# Nanobody mutations against the Salmonella baseplate protein

Target, Salmonella baseplate protein: MLRNESSQVTIGNDWTQITDGRADEVIQFYVVVDICRSPTRPAKDAPSLRYEATTVTITAPDIAWIRTVYVDSAIANIW

Starting nanobody, numbered sequentially along the chain: DVQLQASGGGSVQAGGSLRLSCVASQNIDSFLGMGWYRQVPGSQRERVALILDGKIYYAGSVEGRFTISRDNAKNSIYLQMNNLKPEDSAVYYCRAIRSSDYWGQGTQVTVSS

A model of the two together, with the target as the first chain:
Amino acid sequence: MLRNESSQVTIGNDWTQITDGRADEVIQFYVVVDICRSPTRPAKDAPSLRYEATTVTITAPDIAWIRTVYVDSAIANIW
Amino acid sequence: DVQLQASGGGSVQAGGSLRLSCVASQNIDSFLGMGWYRQVPGSQRERVALILDGKIYYAGSVEGRFTISRDNAKNSIYLQMNNLKPEDSAVYYCRAIRSSDYWGQGTQVTVSS
């Protein structure tokens, strides 16, 4: 209950911070996304990994950023 | 609206076993995932076990001892807890995501040494 109050995050074409580095997070999404680990907001062309619909674990202390590739908007679930 | 009902908690001695059940009020086929969390008073809830689209995740402290399972016909998930330790004592909550994030009422597990 003291982690991010929202377990469902709207993500779009710009980088959205999906983890805050305080705990391990399991991130679930159903569209193609880019994910970048960075302590600050990444540049538009920052190196990133591209994922098809899947679930990814981000371990503390990494701060992860996510964006959609093809669709304008999607929901990512944080477990 | 989805309602989740957790049950099966109780008191056991260390080394014992318990099986928790969580029943959803609707078909779980459409759920994006389900799982078990636990909480000790004064601490944040911690992830114990998840079933997400056929993938299963366990916290390291329970891997090899706990098994999560799903029975779609009964709209239920289960947590088989073997070789219980005093540090497993907590209130256990089931969770599901579909259109929203849903949490069940907890069930107490107490493991005495």

All structures and binding outcomes here are predictions from a modeled interface, not measurements.

## K to R at position 55, S to G at position 100

This candidate ranks about level with the starting design, which remains the current lead. In CDR2, the longer R55 trades a glancing contact with target T55 for a hydrogen bond to target T54, without evident benefit. Position 100, in CDR3, only grazes target Q8 either way.

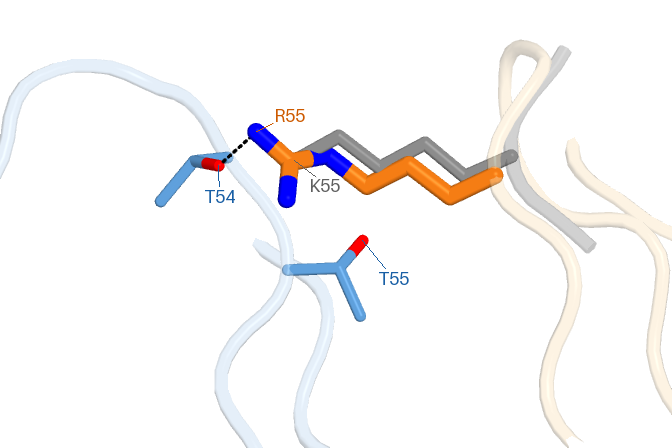
K to R at position 55 near target T54 and T55, with the old side chain gray, the new one orange and target residues blue. Only one of the repeated predictions is pictured each time, with dashes for its possible hydrogen bonds; the discussion ignores those that don't recur across predictions.

## L to D at position 52, D to Q at 53, Y to L at 57, D to K at 101

The calculation strongly disfavors this candidate and finds no reliable pose. In the current lead, L52 and Y57 rest against target W79 and V26, respectively, while D53 hydrogen-bonds to target Q28 and Y30, and D101 to target S7. A charge beside the tryptophan or disrupted hydrogen bonds could each contribute.

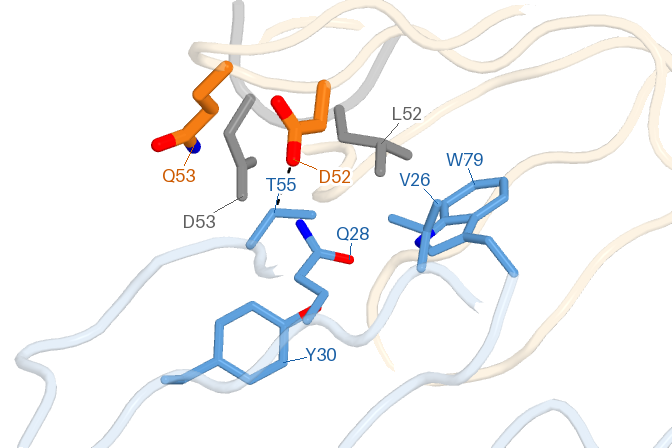
The mutations at 52 and 53, with target Q28, Y30 and W79.

## L to V at position 32, S to L at position 99

Binding is predicted to be much weaker, with no dependable placement. L32, in CDR1, lies against target Y30 and bonds to target Q28 through its backbone. Shorter, branched valine may disturb both contacts, though the added bulk at 99, beside target Q8, could also matter.

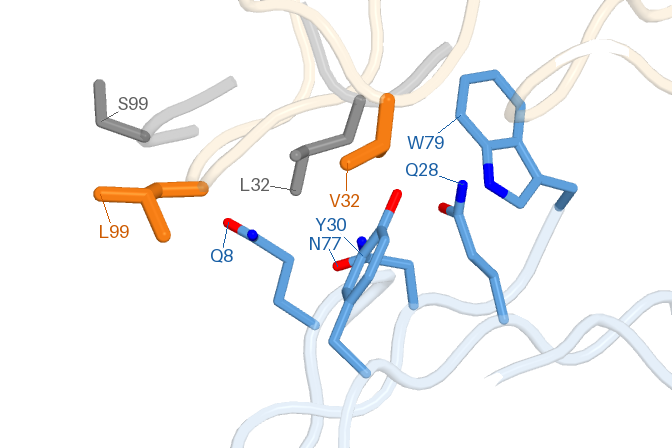
The mutations at 32 and 99, overlaid on the earlier pose near target Q8, Q28 and Y30.

## I to M at position 97, S to G at position 100

This pair is predicted to improve binding and becomes the current lead. In CDR3, M97 keeps the isoleucine's packing on target N77 and W79 and also reaches target Q8. G100 still only brushes that residue, so the longer, flexible methionine is the likelier contributor, although it is not tested alone.

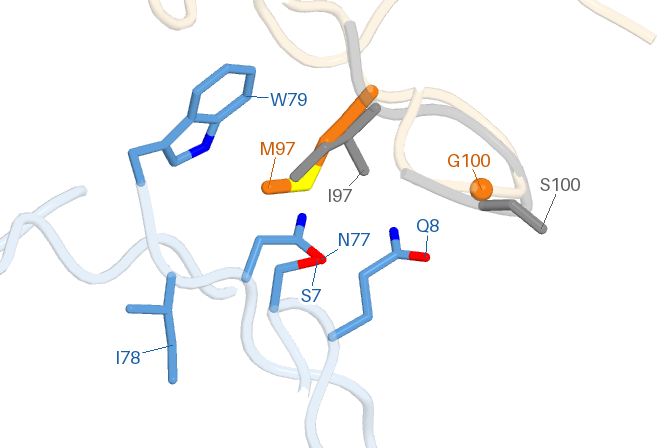
The mutations at 97 and 100, with target Q8, N77 and W79.

## L to V at position 52, M to R at position 97

The candidate ranks far lower and lacks a trustworthy pose. L52, now against target T55 as well, and M97 both contact target W79. Valine may fall short of that ring, while arginine brings charge to a site that accepts nonpolar side chains.

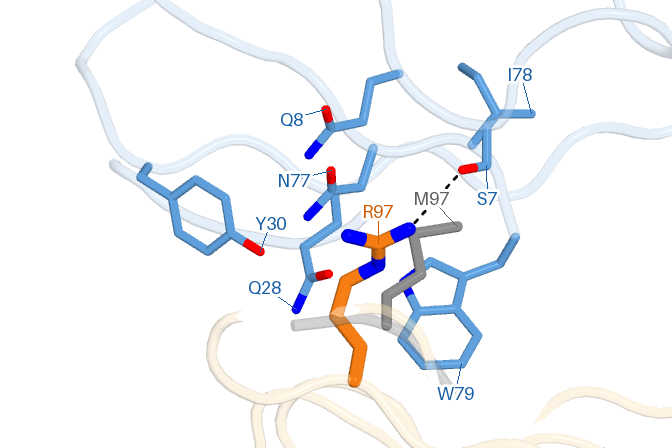
M to R at position 97, with target Q8, N77 and W79.

## M to G at position 97, G to A at position 100

These mutations are predicted to impair binding severely, leaving the pose uncertain. Glycine removes the side chain spanning target Q8, N77 and W79, a plausible cause, although alanine may also restrict the loop.

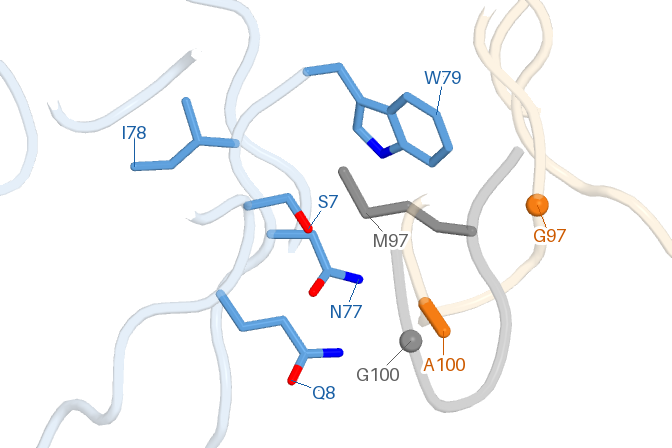
The mutations at 97 and 100, with target Q8, N77 and W79.

## G to P at position 33, L to M at 50, Y to E at 57, G to R at 100

This combination is heavily disfavored, and no convincing complex emerges. In the current lead, L50 contacts target V26 and W79, while Y57 leans on target V26 and hydrogen-bonds to target T55. Glutamate removes that aromatic ring, and replacing two glycines may strain the loops.

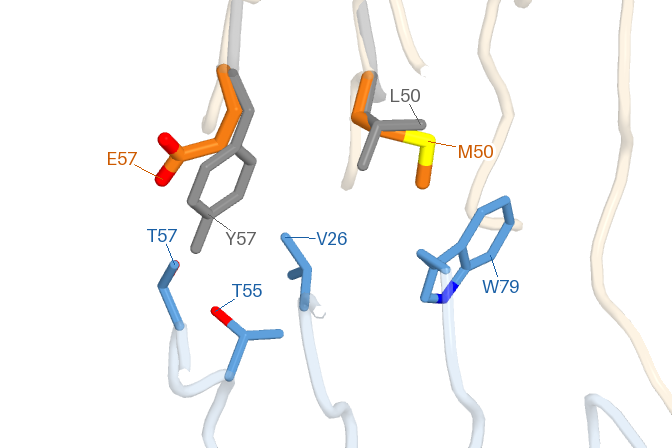
The mutations at 50 and 57, overlaid on the earlier pose near target V26, T55 and W79.

## L to T at position 50, L to F at 52, M to D at 97, G to S at 100

Predicted binding falls sharply, without a settled pose. Three side chains touching target W79 change together, two becoming polar or charged and one bulkier, which probably spoils the fit around its ring.

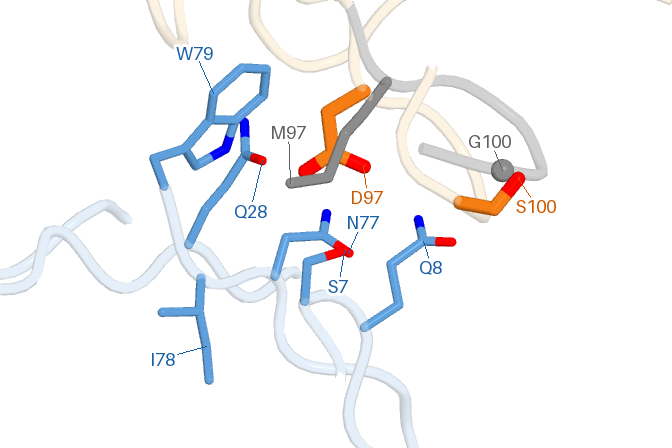
The mutations at 97 and 100, overlaid on the earlier pose near target Q8, N77 and W79.

## D to N at position 29, L to V at 50, Y to H at 57, S to N at 99

This candidate is predicted to bind more tightly and becomes the current lead. In CDR2, H57 preserves the tyrosine's packing on target V26 and hydrogen bond to target T55, while V50 keeps target W79 but loses V26. N29 makes no lasting contact, N99 skims target Q8, and framework R47 loses its salt bridge to target E25. These contacts do not explain the gain.

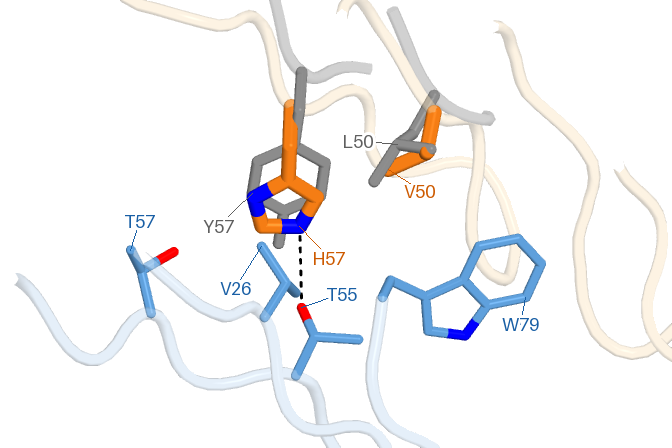
The mutations at 50 and 57, with target V26, T55 and W79.

## L to F at position 52, M to T at position 97

The pair ranks far below the current lead and cannot be placed reliably. Phenylalanine may crowd target T55 and W79, while short, polar threonine is unlikely to match the methionine's reach.

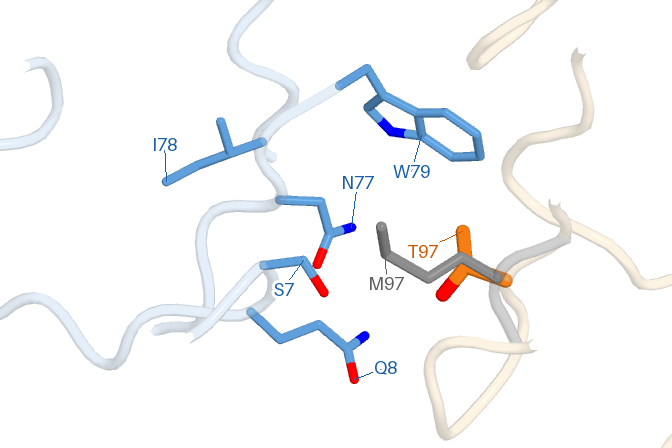
M to T at position 97, overlaid on the earlier pose near target Q8, N77 and W79.

## F to L at position 31, K to R at position 55

The calculation favors this candidate, making it the current lead. R55 lies against target T55, which lysine only grazed, and position 31 in CDR1 stays without a steady contact. New hydrogen bonds link H57 to target T57, and the R98 and G100 backbones to target Q8. The candidate that carried R55 earlier showed no gain, so the benefit may depend on L31 or the intervening mutations.

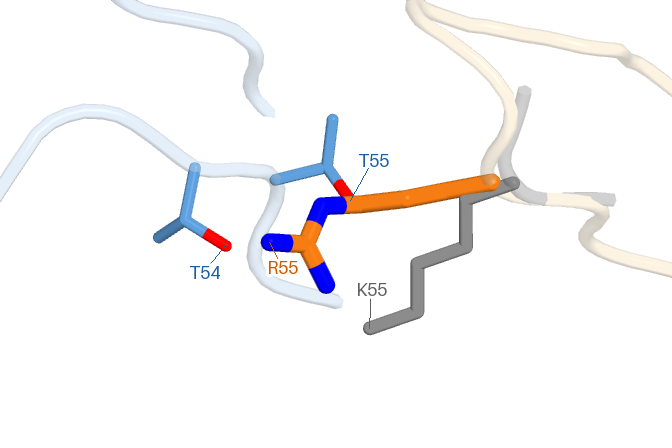
K to R at position 55, with target T54 and T55.

## G to D at position 33, L to P at position 52

Much weaker binding is predicted, with no credible pose. Aspartate adds charge where G33 skirts target W79. Proline removes the leucine's reach toward target T55 and W79 and may distort CDR2.

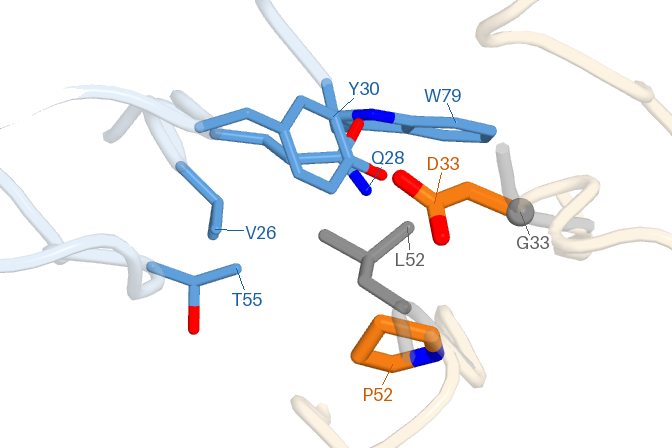
The mutations at 33 and 52, overlaid on the earlier pose near target T55 and W79.

## L to H at position 52, M to N at position 97

This candidate is strongly disfavored, and its pose is unresolved. Both nonpolar contacts with target W79 give way to polar side chains, and asparagine is probably too short to cover target S7, Q8 and N77 as M97 now does.

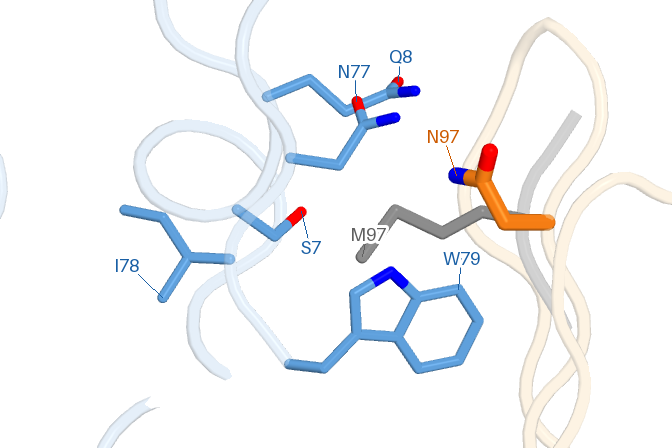
M to N at position 97, overlaid on the earlier pose near target S7, Q8, N77 and W79.

## L to E at position 52, R to H at position 95

These mutations are predicted to impair binding greatly and yield no reliable complex. R95, in CDR3, lies against target W79 and hydrogen-bonds to the backbone of target I78. Histidine may not reach that far, and glutamate puts charge where L52 packs.

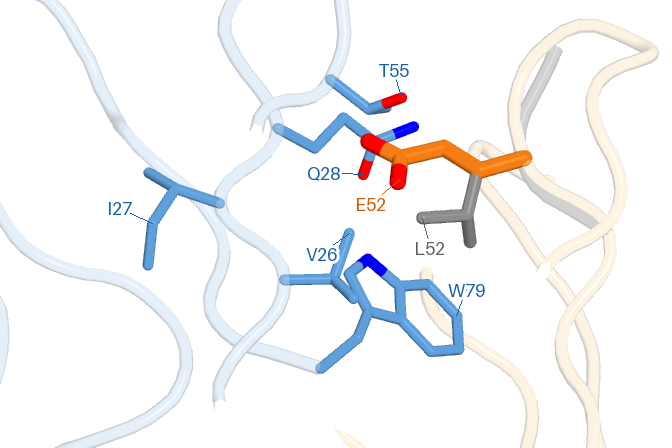
L to E at position 52, overlaid on the earlier pose near target T55 and W79.

## R to M at position 95, N to H at position 99

The candidate ranks much lower, with an uncertain placement. Methionine could still pack on target W79, but its side chain cannot donate the hydrogen bond to target I78. That loss seems a likelier cause than the peripheral change beside target Q8.

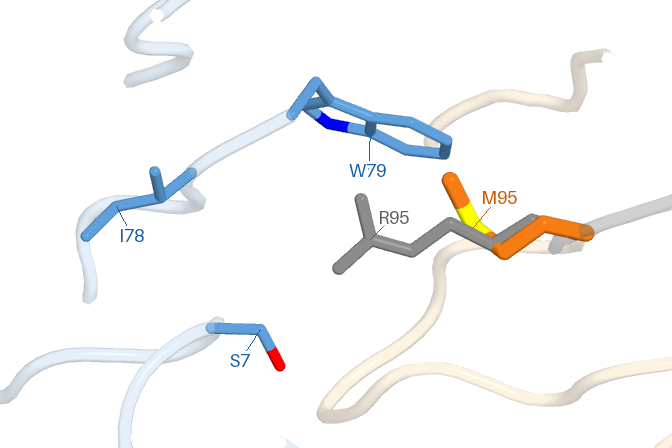
R to M at position 95, overlaid on the earlier pose near target I78 and W79.

## D to T at position 53, D to Y at position 101

Binding is predicted to be far weaker, and the nanobody shifts. Y101 exchanges the hydrogen bond to target S7 for packing on target S7, Q8 and W79 and a bond to the target I78 backbone. R47 also gains packing on target W79. However, T53 loses target Q28 and Y30, H57 loses both hydrogen bonds, and R95 loses its bond to target I78. The added packing apparently cannot replace this polar network.

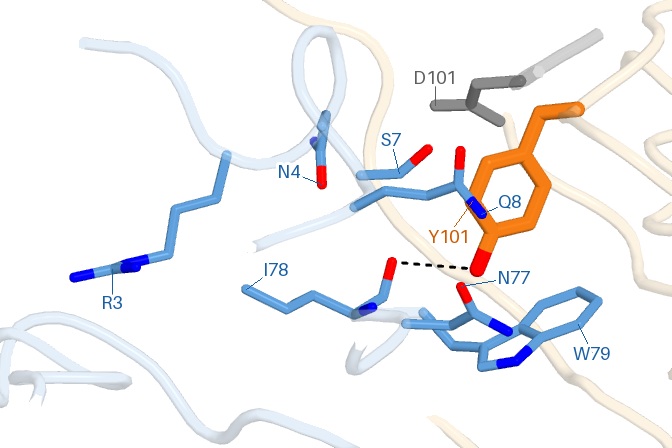
D to Y at position 101, with target S7, Q8, I78 and W79.

## V to I at position 50, D to S at position 101

The calculation disfavors this pair by a wide margin. I50 adds packing on target V26, and S101 bonds to target S7 through both side chain and backbone, while H57 loses its bond to target T57. The contacts hardly account for so large a drop, though the missing negative charge may matter.

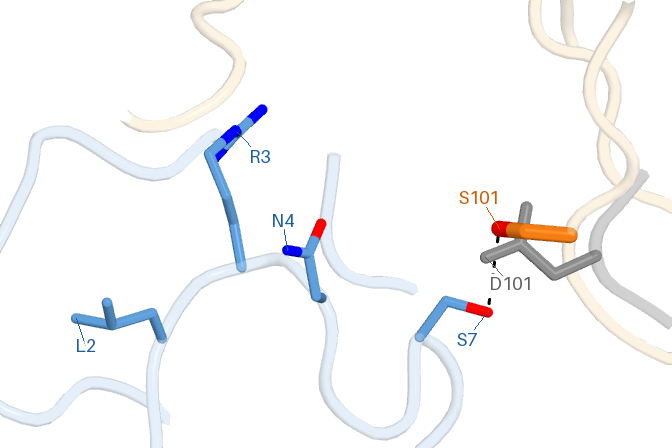
D to S at position 101, with target R3, N4 and S7.

## L to G at position 52, R to Y at position 55

This candidate is predicted to bind much more weakly and has no dependable pose. Glycine removes the packing on target T55 and W79, and a rigid tyrosine may fit against target T55 less well than arginine.

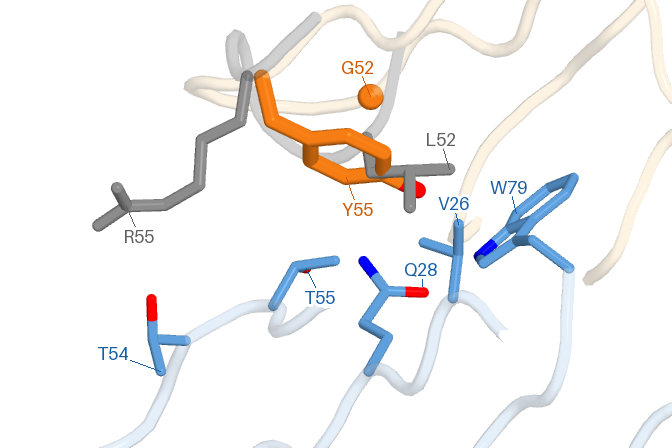
The mutations at 52 and 55, with target T54, T55 and W79.

## Final design and target preferences

The best design is the lead obtained with L31 and R55, which also carries N29, V50, H57, M97, N99 and G100. It ranks far above the start, with a confidently predicted interface.

Final nanobody: DVQLQASGGGSVQAGGSLRLSCVASQNINSLLGMGWYRQVPGSQRERVAVILDGRIHYAGSVEGRFTISRDNAKNSIYLQMNNLKPEDSAVYYCRAMRNGDYWGQGTQVTVSS

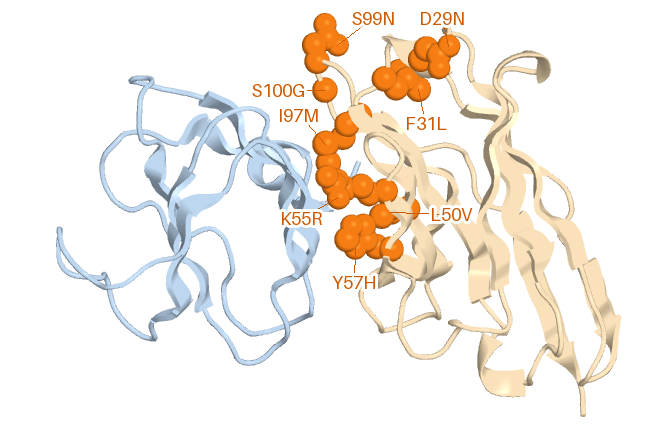
The final complex, with the target pale blue, the nanobody pale orange and side chains differing from the start as orange spheres.

The predictions favor surrounding target W79 with nonpolar side chains: compact valine at 50, leucine at 52 and flexible methionine at 97. R95 adds both packing and a hydrogen bond to the target I78 backbone.

Around this core, the favored design holds target Q28 and Y30 with L32 and D53, target S7 with D101, and target Q8 with the CDR3 backbone. H57 offers a ring to target V26 and hydrogen bonds to target T55 and T57. R55 rests on target T55, and R47 bonds to the backbones of target D24 and W79.

The calculations argue against replacing L52, putting short or charged residues at 97, or giving up D53, R95 or D101. Because every candidate changes several residues, these preferences are inferred from combinations rather than established one position at a time.